# Shaping a minibinder against SUI1

The target was the translation initiation factor SUI1 from Piroplasmida, or possibly one domain of it. The site was a stretch of β-sheet with adjoining loops, mixing basic and amide side chains with hydrophobic patches.

Target sequence: MPLEFDITGVTDPFSHSGGSEKGRNNCSSNFVHIRNQQRNGRKSVTTVQGLQDTLDLKKVVRALKKEFSCNGTVISHPEYGPIIQLQGDKRHDVVNFLERENLCSSDQIRLHGA

Starting minibinder, 86 residues: QVVYFYLRGGMSMRLIKRIAKEIIYLLKEEGETVYIDYIDEDGQRAPLLIKYENNKYYIYDADTKRLFFYADDDENMFNFLKEFLQ

Co-folded model of the target and the binder:
């Protein structure tokens, strides 16, 4: 049973090769990627990747949760850095928030799947 | 060490809250892994696998093994389950 899901096979999050700094491409782009991960028609999570490292993402998440009345957190991804997660499809709401609060320019935003 | 829940959409909020508290207890206090075989009211399946590690909750899509949601405390986890199980 466990072998079908491979849930015990934790992927090696650490690259063993010396030149595996995968984040260099993401760090140089300055793009803010807004994506939606959907399980079915009503279950989804919105992710926000690429906000400036100088931002206090805990404060940003707190404001997003309050404004959208939704659940949310920040996760530190080993390859992509900090990612904001919001429960539900909040892609358009996040765009409006980021522009209104001047947290990035509209040219930086990559809205996926909308 | 894996506890299975077979849940369907259409449960009352009172029942959902009771189930969510039980799931959190199993994860946090008993150290169990939780598998939720969830089918919504439209018959669509959305199974989850949930682990509690380093005082954090990791919610995986059980089909793809991708991380679906990350909850950093009990309140966040409780709110996730309330919304998800509706």
């Amino acid at each position: 049973m466990p072998l079908e899901f491979d849930i015990t096979g934790v992927t090696d999050p650490f690259s063993h090769s010396g030149g595996s700094e995968k984040g260099r491409n993401n760090c140089s782009s300055n793009f803010v990627h807004i994506r939606n991960q959907q399980r079915n028609g009503r279950k989804s999570v919105t992710t926000v990747q690429g906000l400036q490292d100088t931002l206090d993402l805990k404060k940003v998440v707190r404001a997003l949760k309050k404004e959208f009345s939704c659940n949310g957190t920040v996760i530190s991804h080993p390859e992509y850095g900090p990612i904001i997660q919001l429960q539900g499809d909040k892609r358009h709401d996040v765009v409006n928030f980021l522009e209104r609060e001047n947290l990035c320019s509209s040219d930086q935003i990559r809205l996926h799947g909308a | 060490q894996v506890v299975y829940f077979y849940l369907r959409g259409g449960m009352s909020m009172r029942l959902i809250k009771r189930i969510a508290k039980e799931i959190i207890y199993l994860l946090k206090e008993e150290g169990e892994t939780v598998y939720i075989d969830y089918i919504d009211e439209d018959g669509q399946r959305a199974p989850l696998l949930i682990k509690y590690e380093n005082n954090k909750y990791y919610i995986y899509d059980a089909d793809t093994k991708r991380l679906f949601f990350y909850a950093d405390d009990d309140e966040n986890m409780f709110n996730f389950l309330k919304e998800f199980l509706q």

All structures and binding outcomes here were computational predictions, and none was measured. Each step made one or more replacements in the incumbent, the best design up to that point.

## Strand 5 and helix 2

Step 1, F68→Y in strand 5, gave a far poorer predicted binder. The phenylalanine had rested against target Q37, R39, S44 and V45. The variant could not be placed reliably, leaving the cost of the added hydroxyl unexplained.

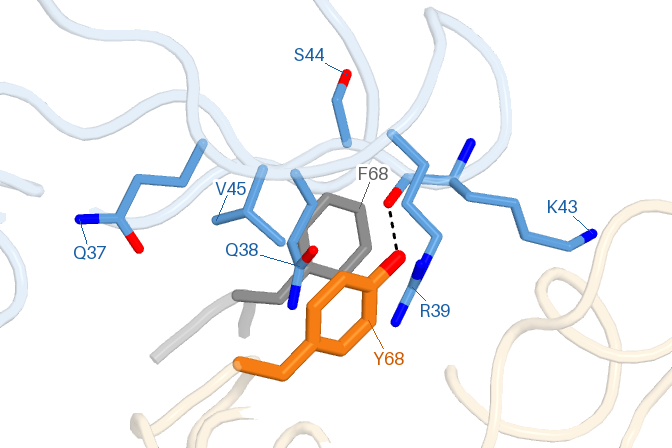
F68→Y beside target Q37, R39, S44 and V45, with the old side chain gray, the new one orange and target residues blue. Here and below, any dashes link polar atoms that lie close in one sampled model; a bond that most other predictions lack is treated as absent in the text.

Step 2 paired A62→Y in a loop with F84→E in helix 2, and the result was a poorer predicted binder. A62 had made no lasting contact, while F84 had leaned on target K43. With no dependable model of the complex, neither replacement could be singled out.

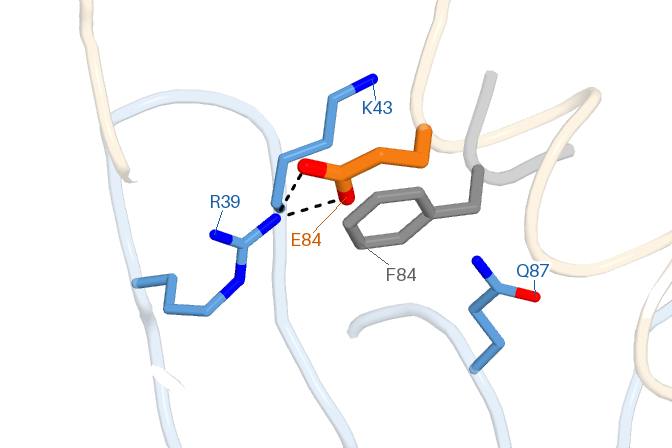
F84→E with target R39, K43 and Q87.

In step 3, F69→Y in strand 5 and F84→D produced a far better predicted binder, which became the incumbent. Y69 kept the ring against target V45 and Q85 and added hydrogen bonds to target N71 and the G72 backbone. D84 retained the backbone hydrogen bond to target K43 but traded packing there for a salt bridge to target R39, which lost its bridge to binder D61. Both replacements plausibly suited their polar surroundings, though their contributions could not be separated.

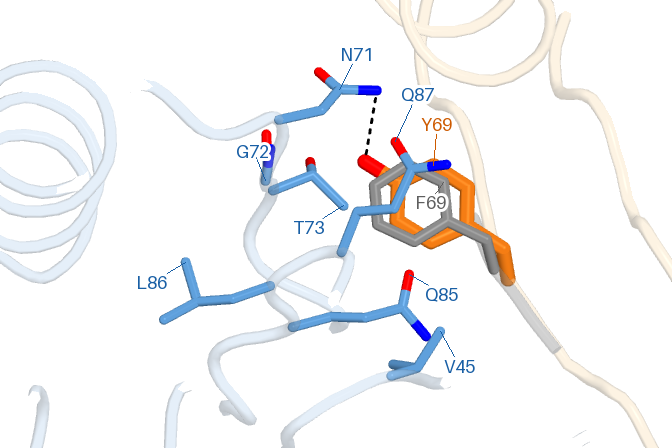
F69→Y among target V45, N71, G72 and Q85.

Step 4, R66→K in strand 5, left predicted binding about the same. Arginine had lain against target T11, whereas lysine only grazed target Q37, suggesting that the old contact mattered little. R66 stayed.

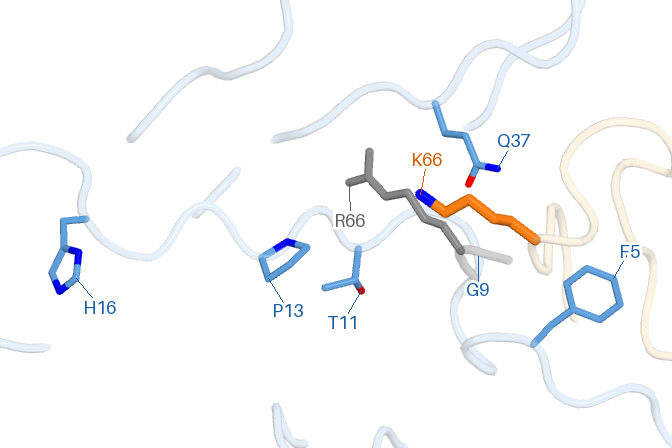
R66→K near target T11, P13 and Q37.

Step 5 combined L67→T with F68→Y and yielded a comparable predicted binder, which was not kept. T67 preserved the leucine's contacts with target P13 and Q37 and added a backbone hydrogen bond with target T11. Y68 occupied much the same site as before and bonded to the backbone of target S44. Tyrosine was thus tolerated here, unlike in step 1, perhaps because its neighbours had changed.

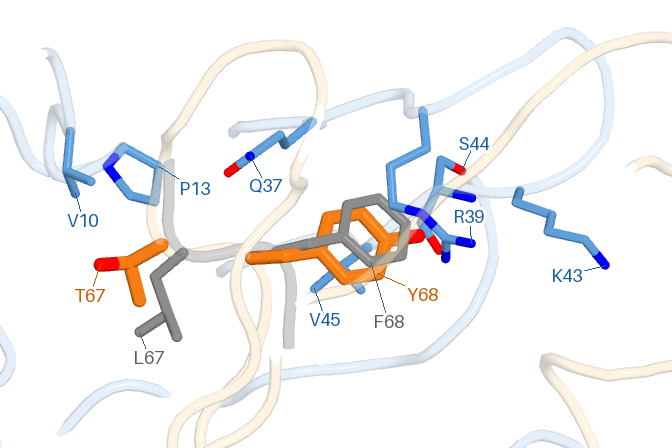
F68→Y and L67→T with target P13, Q37, R39 and S44.

## Strand 4 and the surrounding surface

Step 6, D61→Y in strand 4 with R66→Q, made a poorer predicted binder. Position 61 left target R39 to pack and hydrogen-bond at target Q38, and Q66 gave up target T11. Binder R45 also came close to target R39, so removing an acid while bringing positive charges together may have hurt.

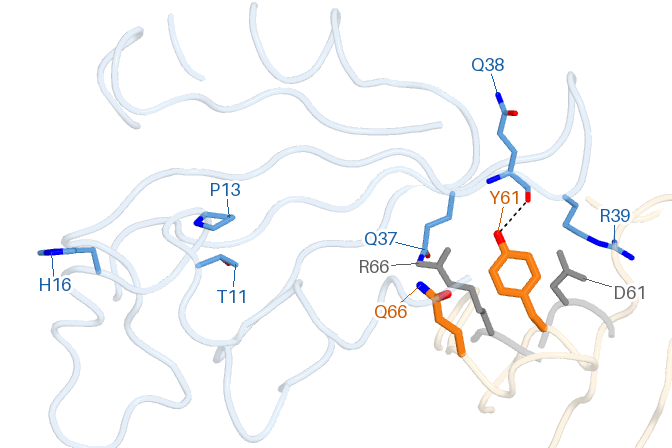
R66→Q and D61→Y with target T11, Q37, Q38 and R39.

A poorer predicted binder also came from step 7, K65→M in strand 5 with F80→S in helix 2. M65 lost the lysine's contacts with target F5 and T11. S80 exchanged ring packing on target Q87 for hydrogen bonds to target N71 and Q87. The binder shifted, and its A46 and L48 let go of target R39, losses the new bonds apparently did not repay.

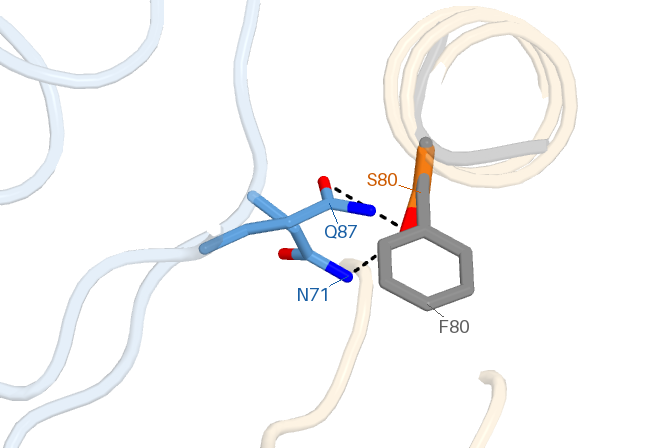
F80→S near target N71 and Q87, with the old binder laid onto the new pose.

With K56→G in strand 4, step 8 gave a better predicted binder and a new incumbent. Neither residue touched the target consistently. Binder Y69 gained packing against target G72, but the contacts offered no clear explanation for the improvement.

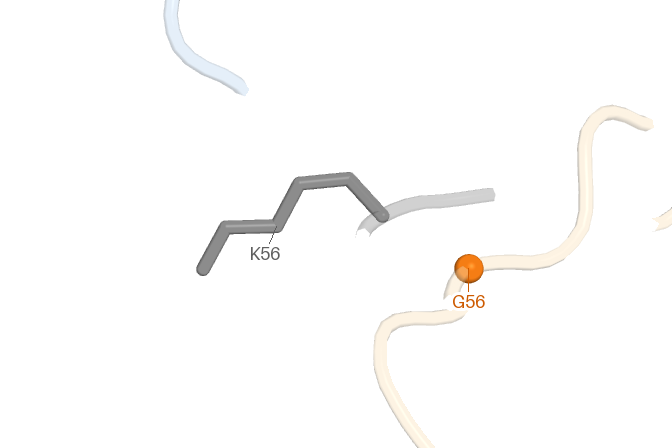
K56→G, with no target residue close enough to be drawn.

## The face against the target's sheet

Step 9 put F80→W and E83→P into helix 2, making a far poorer predicted binder. Tryptophan kept the phenylalanine's contacts with target Q87, but proline only brushed that residue where glutamate had packed against it. Proline lacks a backbone amide hydrogen and may have disturbed the helix, although the larger ring could also have contributed.

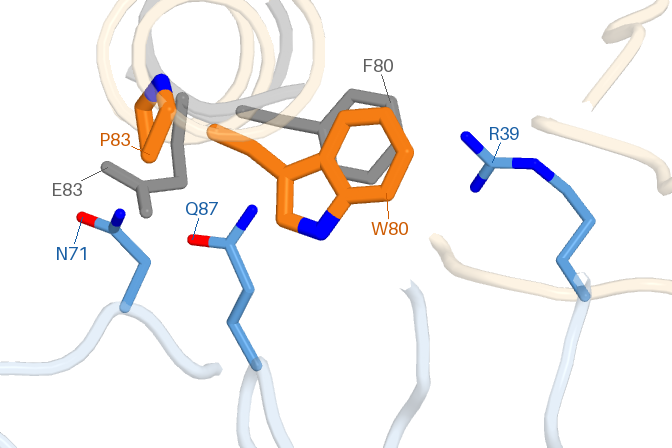
F80→W and E83→P with target R39, N71 and Q87.

Step 10, L67→F with D84→F, was likewise a much poorer predicted binder. F67 added packing against target F5, I75 and Q85, while position 84 swapped its salt bridge with target R39 for packing on target K43. Binder D61 regained its bridge to that arginine, but A46 and L48 lost hold of it. The extra hydrophobic contact seemingly could not offset this rearrangement.

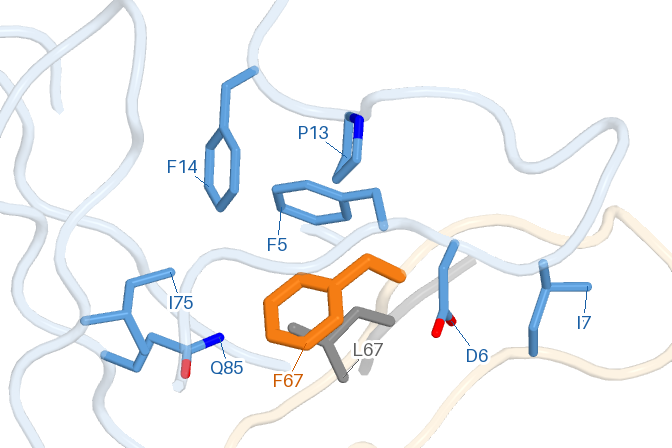
L67→F among target F5, P13, I75 and Q85.

F68→S, alone in step 11, gave a poorer predicted binder. The ring had nestled among target Q37, R39, K43, S44 and V45, whereas serine scarcely reached the surface. The site probably needed bulk to cover the valine and the aliphatic parts of the polar side chains.

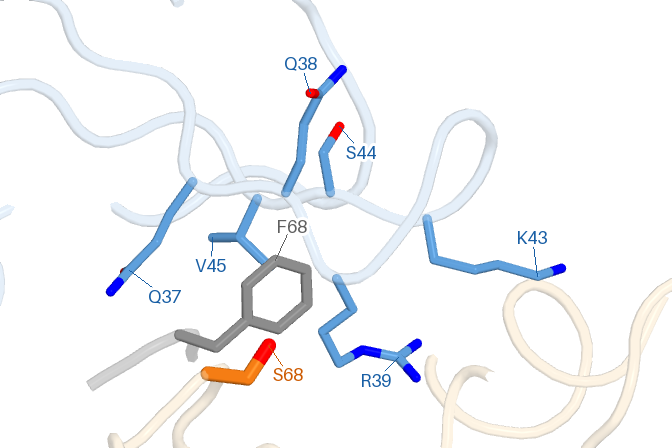
F68→S with target Q37, R39, K43, S44 and V45.

Step 12 joined Y60→V in strand 4 to Y69→Q, and the design was a far poorer predicted binder. V60 reached target F5 and V10, which the tyrosine had not. Q69, however, retained only target V45, and binder N76 lost its hydrogen bonds to target N71 and G72. Losing the ring at 69 may have loosened that whole patch.

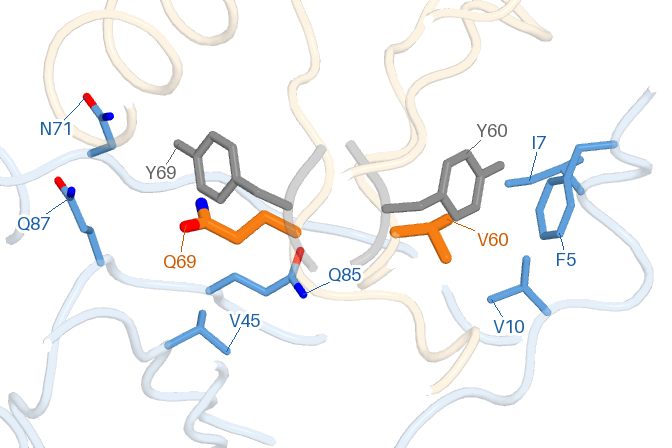
Y69→Q and Y60→V with target F5, V10, V45, N71 and Q85.

## The target's N-terminal segment and I75

In step 13, Y58→W and Y60→L in strand 4 made neither a better nor a poorer predicted binder, and both tyrosines stayed. Neither had been in steady contact with the target. W58 reached target I75 to no evident benefit, while L60 remained unengaged.

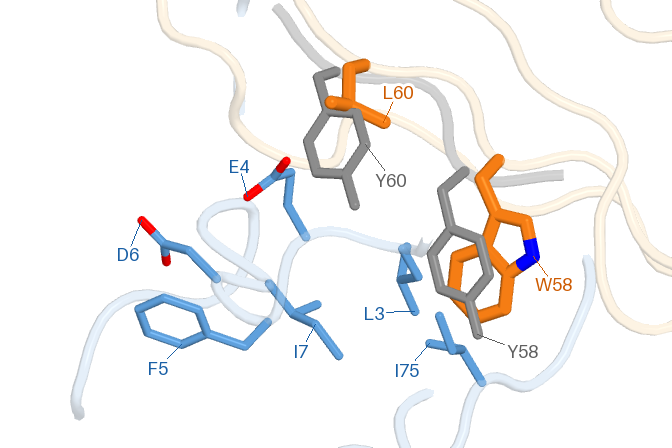
Y58→W and Y60→L near target L3, F5 and I75.

Step 14, Y70→V in strand 5, produced a better predicted binder and was carried forward. Valine kept the packing on target I75 and the backbone hydrogen bond to target Q85, and also met target L3 and F5. A compact, β-branched residue favors a strand and probably fitted this hydrophobic cluster better. The gain came even though binder Y69 lost its hydrogen bonds to target N71 and G72, suggesting that they were dispensable.

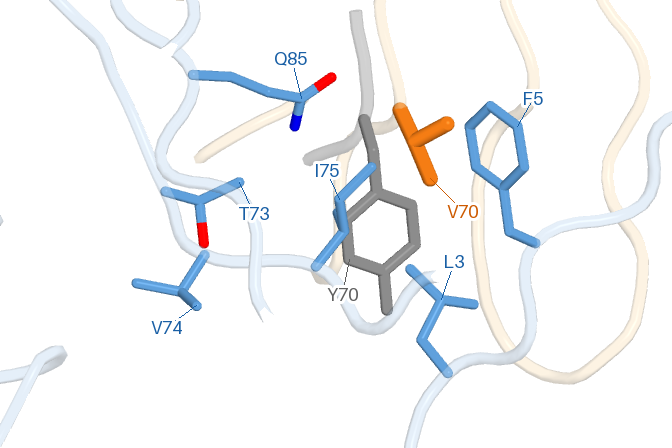
Y70→V among target L3, F5, I75 and Q85.

## The basic patch and the rim

Step 15 introduced Y38→E in strand 2 and D61→E, giving a similar predicted binder that was not adopted. Where tyrosine had skimmed target K43, E38 formed salt bridges with target R39 and K43. E61 stayed against that arginine and added a hydrogen bond to target Q37. The cost of stripping water from the charged groups may have cancelled the gains.

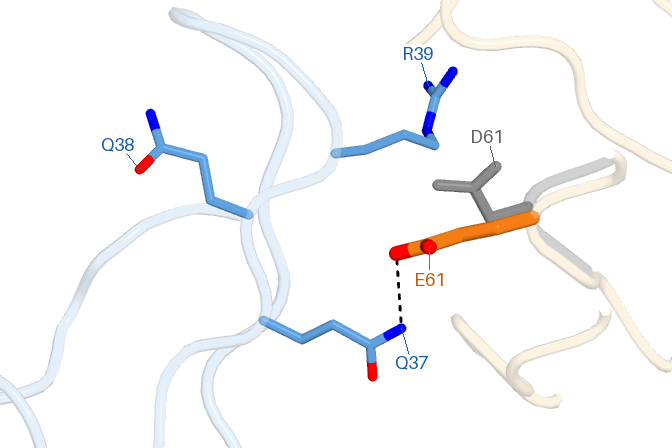
D61→E beside target Q37, Q38 and R39.

Y69→W and D84→W, in step 16, resulted in a far poorer predicted binder. W69 spread beyond target V45 and Q85 onto N71, G72, L86 and Q87. W84 lay against target R39 and K43 without the salt bridge, and binder A46 and L48 again lost that arginine. As in step 10, losing the aspartate was a plausible cause, but it was not tested alone.

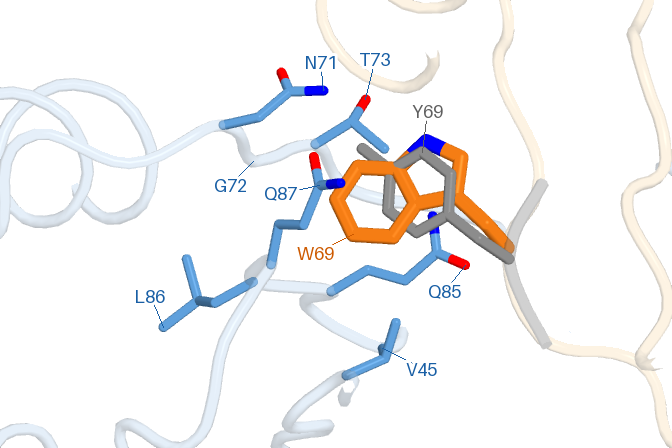
Y69→W with target V45, N71, G72, Q85 and Q87.

Step 17, K65→L, hardly changed predicted binding, so the incumbent stood. A backbone hydrogen bond with target T11 gave way to packing against target L3, apparently an even trade.

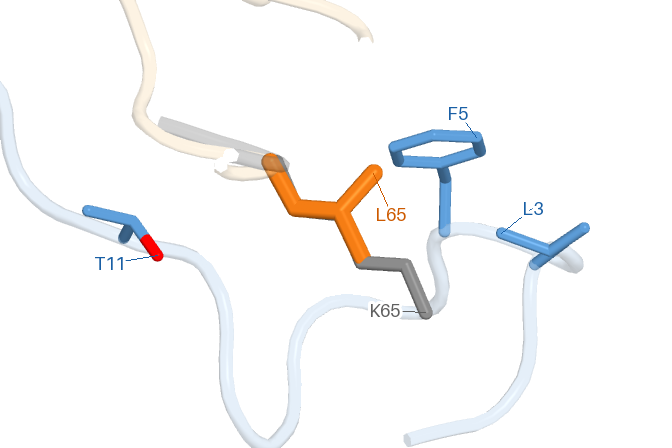
K65→L near target L3, F5 and T11.

Step 18, E53→H in strand 3, gave an essentially equivalent predicted binder and was not retained. Glutamate had sat near the like charge of target D6, and histidine made no persistent contact. Any repulsion there was probably weak.

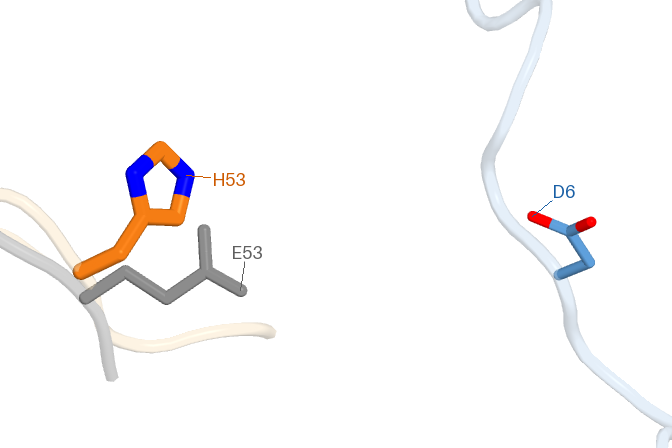
E53→H with target D6.

## The interface as a whole

The best design was the incumbent from step 14, carrying K56→G, F69→Y, Y70→V and F84→D. It was a far better predicted binder than the start, with a confidently modelled interface.

Final sequence: QVVYFYLRGGMSMRLIKRIAKEIIYLLKEEGETVYIDYIDEDGQRAPLLIKYENNGYYIYDADTKRLFYVADDDENMFNFLKEDLQ

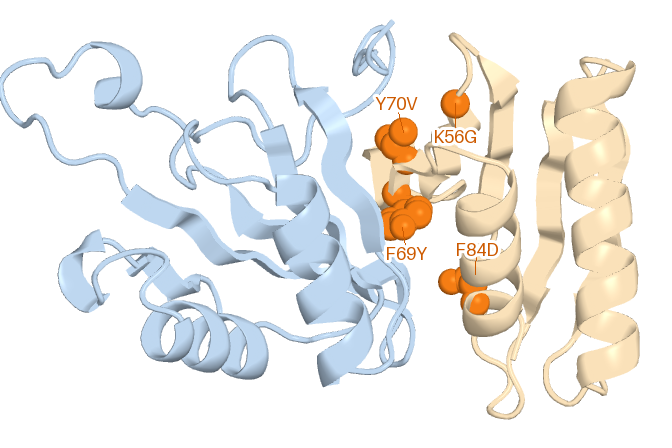
The whole final complex, with the target pale blue, the binder pale orange and side chains that differ from the start as orange spheres.

The predictions favored an interface built on binder strand 5: an aromatic ring at 68 against target Q37, R39 and V45, tyrosine at 69 over target V45 and Q85, and a compact hydrophobic residue at 70 against target L3, F5 and I75. In helix 2, they favored aspartate at 84 facing target R39, though it was only ever changed alongside another residue. The best design also kept N76 bonded to target N71 and G72, and F80 and E83 against target Q87. Glycine at binder position 56 helped for reasons that remained unclear.

The predictions disfavored designs that removed the ring at binder position 68 or 69, put proline into helix 2, or exchanged D84 for an aromatic residue, although only the loss at 68 was tested alone. Extra salt bridges or packing at the rim did not by themselves make a better predicted binder.